The target is EpsIG, a bacterial glycosyltransferase. Its site is mostly helical, with nonpolar patches bordered by histidines, basic side chains and a short stretch of loop backbone. All structures and binding outcomes here are computed predictions, not measurements.

Target sequence: MEPSYKTFVSIGNGKQFFSRLLNMVDKNAHCLPKPILVQSGHTPFVSNQCSVVDFVNMDHFKKYMMEAEIVILHAGAGSVMHAIKTGKCPIVMPRMAKFDEVVNDHQVHFADVLHRQEKVFLINQAEELISAVQKVREKASCVQGDSSVSMAMDIIKNRLSNMLGSR

The starting binder, a 63-residue minibinder with three helices: MTKEEMLKEEIEYLKTVVRDYPDDLDEAAIYLAVFIEDFSNKTGISKQYILDKLTEAVEKDLN

In silico complex, binder last:
Amino acid sequence: MEPSYKTFVSIGNGKQFFSRLLNMVDKNAHCLPKPILVQSGHTPFVSNQCSVVDFVNMDHFKKYMMEAEIVILHAGAGSVMHAIKTGKCPIVMPRMAKFDEVVNDHQVHFADVLHRQEKVFLINQAEELISAVQKVREKASCVQGDSSVSMAMDIIKNRLSNMLGSR
Amino acid sequence: MTKEEMLKEEIEYLKTVVRDYPDDLDEAAIYLAVFIEDFSNKTGISKQYILDKLTEAVEKDLN
């Protein structure tokens, strides 16, 4: 029987380690609704307080996203947009280039913009997690997704794909 | 970070994705859409103009 996880954590499929987020979750597991599922990807992670899986298919990803009360994500574009589309206001910690978690700071800018739009709860440091969890549980308002971004995405995808084709 | 530095970083990211990580194009489009909206709001420059200039710069550097 597959359990219903109350907390879902995902750091995506990127090859760089994001131990900072996973260690934050493990250290603060006492404040997270249980059971906790961590999708750790390529990052080594073992926990007595969390269920751990390296990768999940899209069907399981959507299921865990929908069922969880608390969603904690790296600022991967796909993961965060899925959470918002599902009606969640995820807690998001961006990977940072200064910690060798990513090659540039795109996640930082992306997370900052969405935070200012009130679509995510942004955390940059482990100490912020407990407050963010409390805000999610108090049902702090998050602005629903903007359909104009979806239309712009189609135009942009076409432009980028054409660059590949014309090489 | 200055506006010029933000544009340079975005161009380099897009070049890297198009050249080396084409499977990441969907993700890149989402990041770029969010970047363009924010940059347009901060500068007053139209979203279409920003998109055109970023993609032109990337195409030029790839050729």

Residues numbered up to 63 below are the binder's, and all higher numbers are the target's. Each design is built on the reference, the best so far, and compared with it.

Changing phenylalanine 35 to leucine and glutamate 59 to glutamine brings a large predicted gain. On helix 2, Leu35 packs against His109, which phenylalanine only grazed, while on helix 3, Gln59 keeps glutamate's contact with Met163. A better fit at His109 may be responsible, though neither change is isolated. This design becomes the reference.

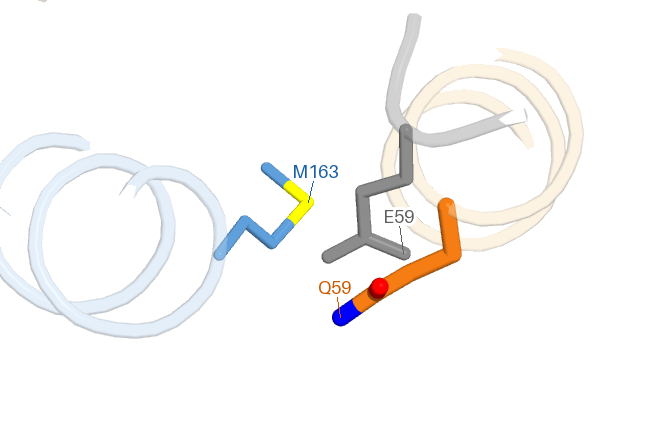
Glutamate 59 to glutamine beside Met163, with the old side chain gray, the new one orange and target residues blue. Only one of the repeated predictions is pictured each time, with dashes for its possible hydrogen bonds; the description keeps to bonds found in a majority of the models.

With tyrosine 13 to phenylalanine and leucine 25 to glutamate, the design underperforms badly in silico. Phe13, on helix 1, still lies against His106 and His109 but cannot hydrogen-bond to His106. Glu25, on helix 2, gives up Leu160 and puts a charge against Leu164, plausibly a poor trade on such a greasy surface.

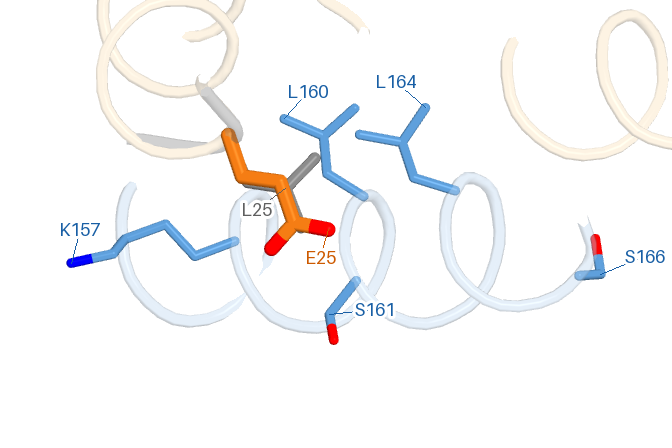
Leucine 25 to glutamate near Leu160, Ser161 and Leu164.

Aspartate 20 to tyrosine plus alanine 29 to isoleucine produces a large predicted loss. Tyr20 replaces helix 1's aspartate hydrogen bonds to Asn104 and His106 with simple packing. Ile29 adds Met153 to alanine's contacts with Ile156 and Lys157, but its branched bulk may crowd helix 2 against the target.

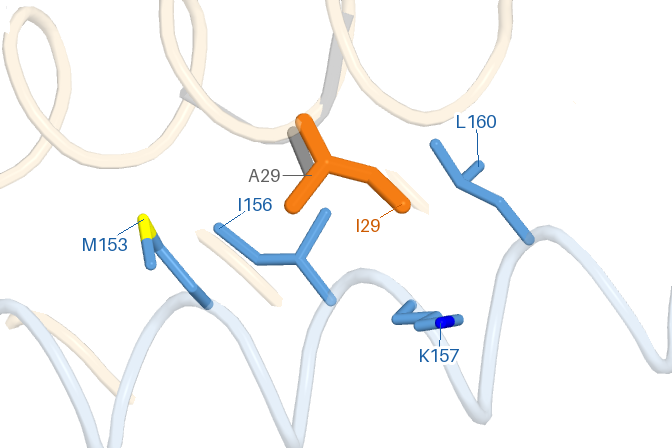
Alanine 29 to isoleucine among Met153, Ile156 and Lys157.

Threonine 16 to histidine with valine 34 to tryptophan falls far short of the reference in silico. No reliable pose emerges, so the new contacts are unknown. Thr16 only brushed His106, whereas Val34 sat against Phe110, Val113 and Leu114, where an indole ring may be too big.

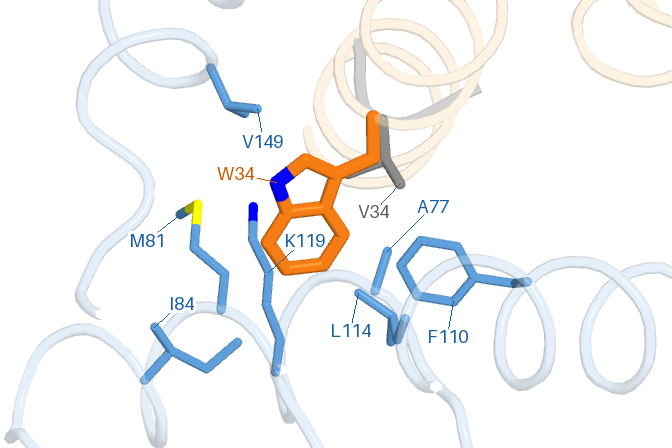
Valine 34 to tryptophan near Phe110 and Leu114.

Pairing valine 34 to tryptophan with leucine 62 to valine also gives a large predicted loss. Trp34 leaves Val113 and reaches Gln117, Lys119 and Val149, while Val62, at the end of helix 3, trades Leu164 for Arg167. Tryptophan is common to both losses, which suggests that extra reach does not make up for a poor fit.

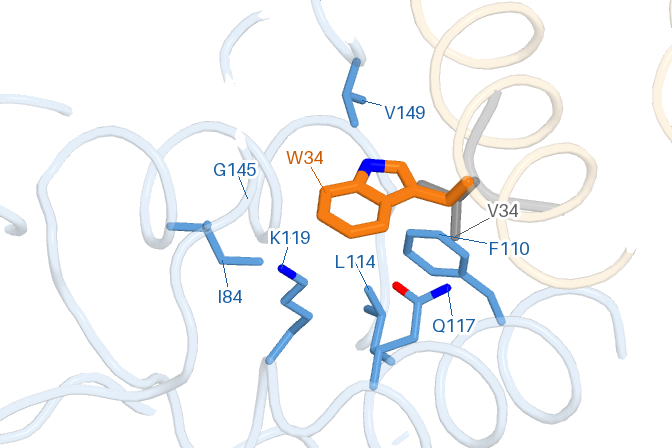
Valine 34 to tryptophan among Phe110, Leu114, Gln117, Lys119 and Val149.

The design with valine 17 to isoleucine, aspartate 26 to glutamate and valine 58 to leucine outperforms the reference in silico. Ile17 turns a glancing contact with His106 into real packing, Glu26 keeps the salt bridge to Lys157, and Leu58 stays on Met163. Filling space beside His106 is a reasonable guess at the cause. All three changes carry forward.

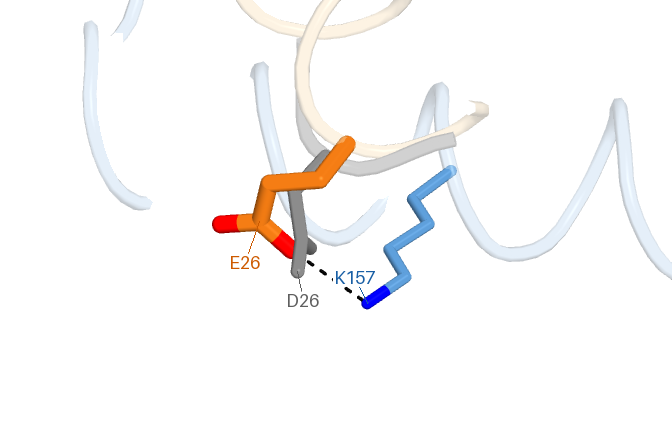
Aspartate 26 to glutamate beside Lys157.

Aspartate 23 to asparagine and glutamine 59 to lysine leave the prediction about level. Loop position 23 has no lasting target contact either way. Lys59 rests on Met163 as glutamine did, so the side chain's carbon stem probably matters more than its tip.

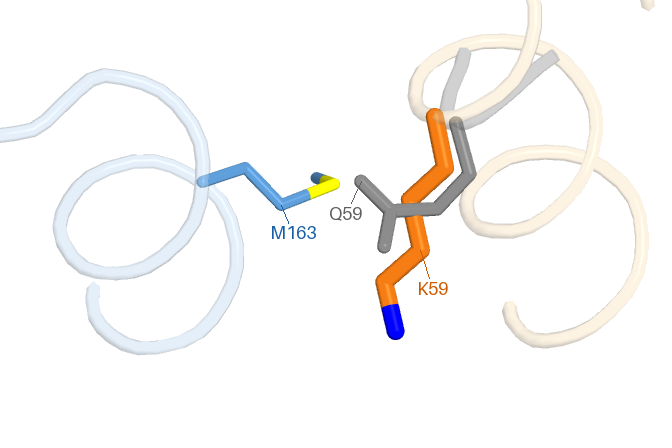
Glutamine 59 to lysine beside Met163.

Tyrosine 21 to asparagine with aspartate 52 to leucine is a draw in silico. The loop loses Tyr21's packing on His106, and helix 3 loses Asp52's salt bridge to Arg159. Both contacts appear dispensable here.

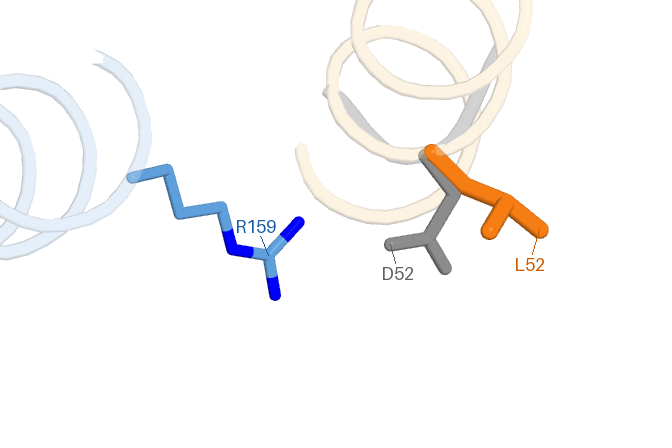
Aspartate 52 to leucine near Arg159.

Glutamate 26 to methionine plus leucine 58 to lysine yields no clear predicted difference. Met26 packs along Lys157 in place of the salt bridge, and Lys58 still meets Met163. Both positions seem to accept quite different chemistries.

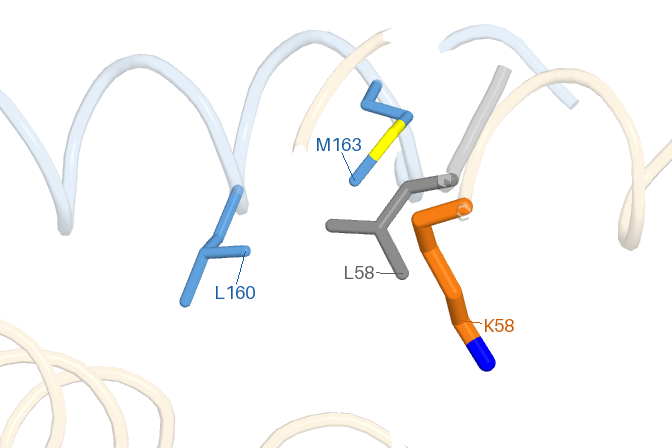
Leucine 58 to lysine near Leu160 and Met163.

Changing alanine 28 to glycine and valine 34 to leucine causes a large predicted loss. Gly28 drops a faint contact with Leu160 and may loosen helix 2. Leu34 keeps Phe110 and Leu114 and adds Val149, yet, like tryptophan, it may be too large for the spot.

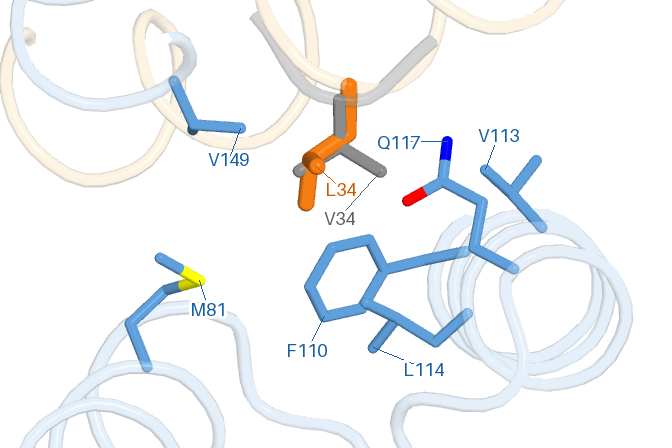
Valine 34 to leucine among Phe110, Leu114 and Val149.

Alanine 29 to tyrosine with isoleucine 36 to arginine underperforms in silico. Tyr29 touches Ile156 and Lys157 as alanine did, but Leu25 comes off Leu160 and Ser161, as though the ring displaces it. Arg36, also on helix 2, only skims Ala152 and Ile156, much as isoleucine skimmed Ile156.

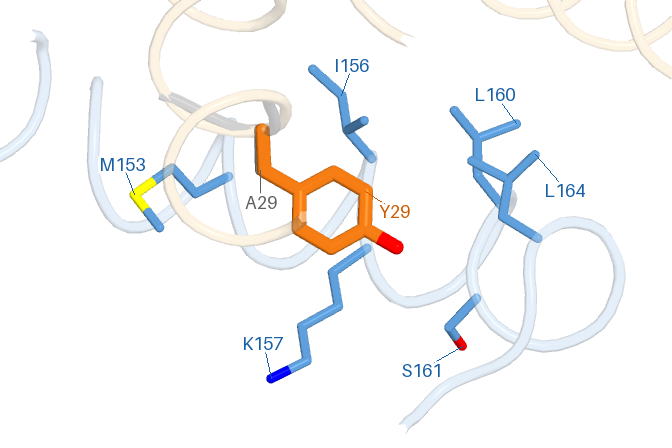
Alanine 29 to tyrosine near Ile156, Lys157 and Leu160.

Glutamate 27 to aspartate and leucine 62 to glutamate together give a predicted loss. Glu27 hydrogen-bonds to the backbone of both Ala77 and Gly78, while the shorter aspartate keeps only the bond to Gly78. Glu62 loses leucine's packing on Met163 and merely brushes Leu164. Either could account for the drop.

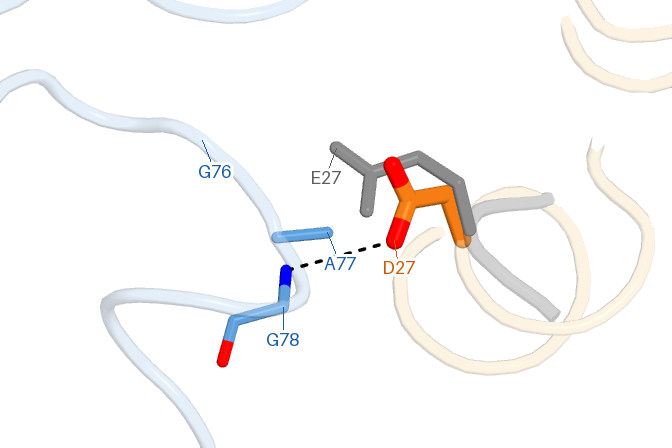
Glutamate 27 to aspartate beside Gly76, Ala77 and Gly78.

With leucine 25 to tryptophan and aspartate 38 to tryptophan, the design heavily underperforms in silico. Trp25 leaves Ser161, extends to Arg167 and hydrogen-bonds to the backbone of Gly165. Trp38, further along helix 2, keeps Val113 and adds Gln117 but forfeits the salt bridge to Arg116. The added surface apparently cannot repay the lost fit or charge pairing.

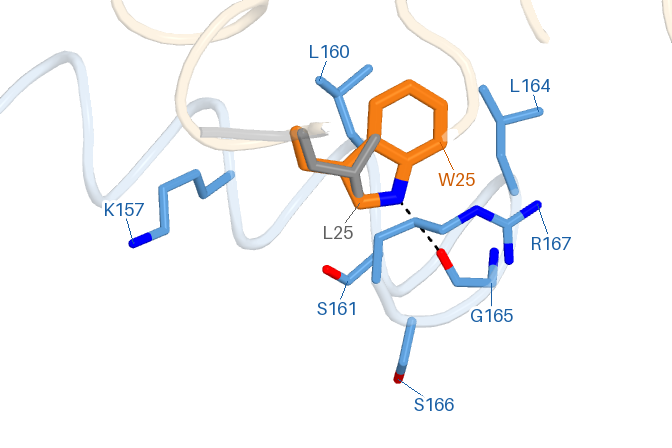
Leucine 25 to tryptophan near Leu160, Leu164, Gly165 and Arg167.

Isoleucine 17 to glutamine plus leucine 32 to serine leads to a large predicted loss. Gln17 only grazes Asn104 and His106, Ser32 hardly reaches Ile156, and Tyr13 loses its hold on His106. Replacing two nonpolar contacts with polar groups probably loosens both helices 1 and 2.

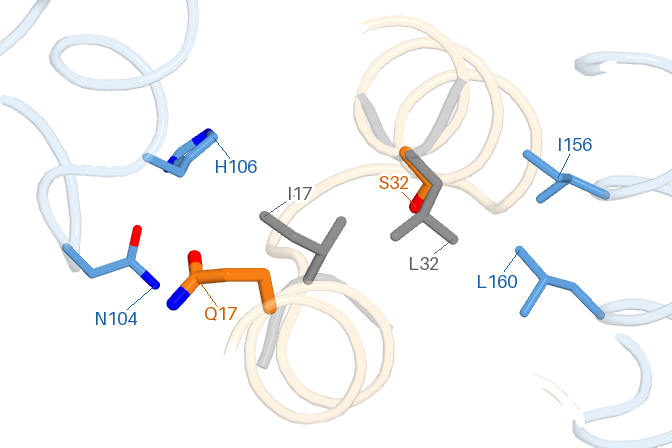
Leucine 32 to serine and isoleucine 17 to glutamine, with Asn104, His106, Ile156 and Leu160.

Glutamate 26 to aspartate, lysine 47 to alanine and glutamine 48 to glutamate roughly match the reference in silico. Asp26 still pairs with Lys157, and helix 3 sheds only marginal contacts, from position 47 to Ser148 and from 48 to Arg159. Either acid appears to serve at 26.

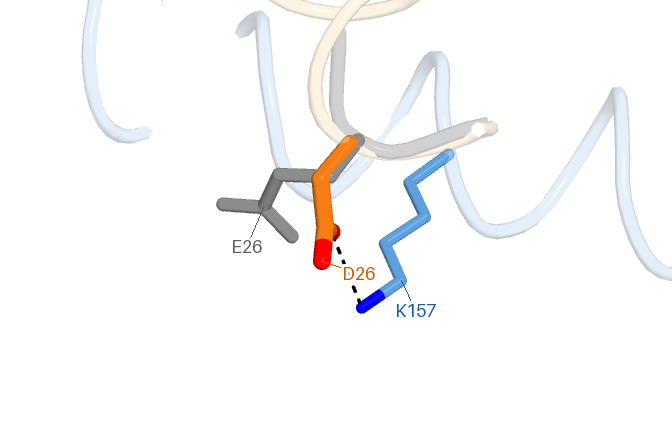
Glutamate 26 to aspartate beside Lys157.

Combining glutamate 27 to aspartate, leucine 32 to glycine and aspartate 38 to tyrosine results in a large predicted loss. The model finds no trustworthy placement, so any explanation is tentative. The original residues held the Ala77 and Gly78 backbone, Ile156 and Arg116, respectively, and all three positions figure in earlier losses.

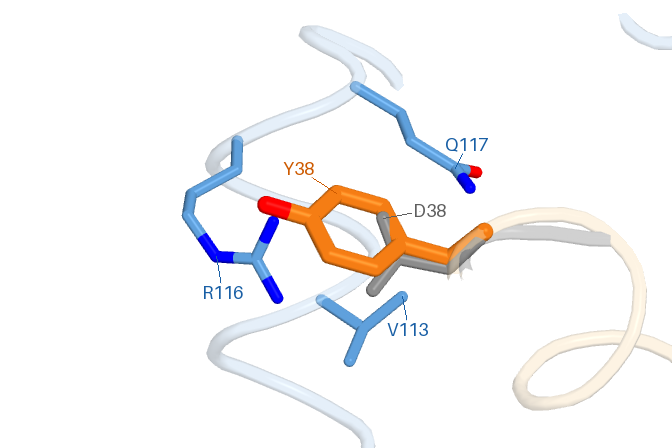
Aspartate 38 to tyrosine, laid onto the reference pose, near Val113, Arg116 and Gln117.

Tyrosine 13 to leucine with lysine 47 to glutamate outperforms the reference in silico. Leu13 packs on His106 and His109 without tyrosine's hydrogen bond, and Tyr21 now bonds to His106. Tyr31 gains contacts with Gly76 and the Ala77 backbone, while Glu47 gives up lysine's faint touch on Ser148. Tyr13's hydroxyl thus looks unnecessary, which points suspicion at Glu25 in the earlier Phe13 design. Both changes are kept.

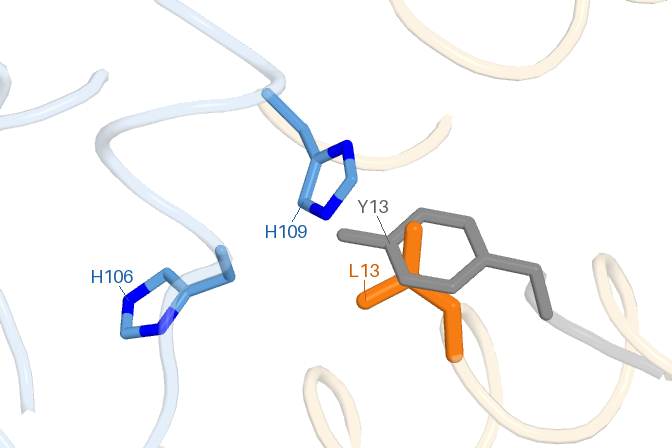
Tyrosine 13 to leucine against His106 and His109.

This last design is the best overall, with a confidently modelled interface and a large predicted gain over the start. It carries Leu13, Ile17, Glu26, Leu35, Glu47, Leu58 and Gln59.

Final sequence: MTKEEMLKEEIELLKTIVRDYPDDLEEAAIYLAVLIEDFSNKTGISEQYILDKLTEALQKDLN

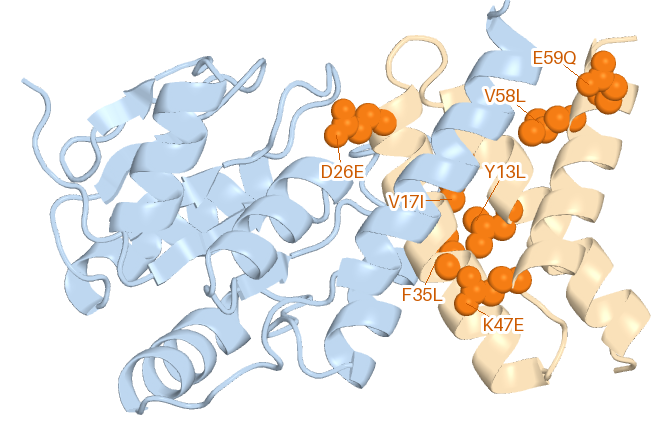
The final complex, with the target pale blue, the binder pale orange and side chains that differ from the start as orange spheres.

Since the changes always came in groups, advice on any one position is an inference. The predictions favor a closely fitted helix 2: Leu25 on Leu160, a small Ala29 against Ile156 and Lys157, Leu32 on Ile156, and a compact Val34 on Phe110, Val113 and Leu114. Ile30 and Tyr31, never varied, cover the area around Ala77. The favored polar anchors are a glutamate at 27, long enough to bond to the backbone of Ala77 and Gly78, and an aspartate at 38 facing Arg116. Around His106 and His109, the predictions favor aliphatic side chains at 13, 17 and 35, and Leu62 suits the Met163 and Leu164 patch.

Positions 23, 26, 47, 48, 52, 58 and 59 look permissive. The predictions argue against extra bulk at 29 or 34, charge or a large ring at 25, small or polar residues at 32, and aromatics in place of Asp38.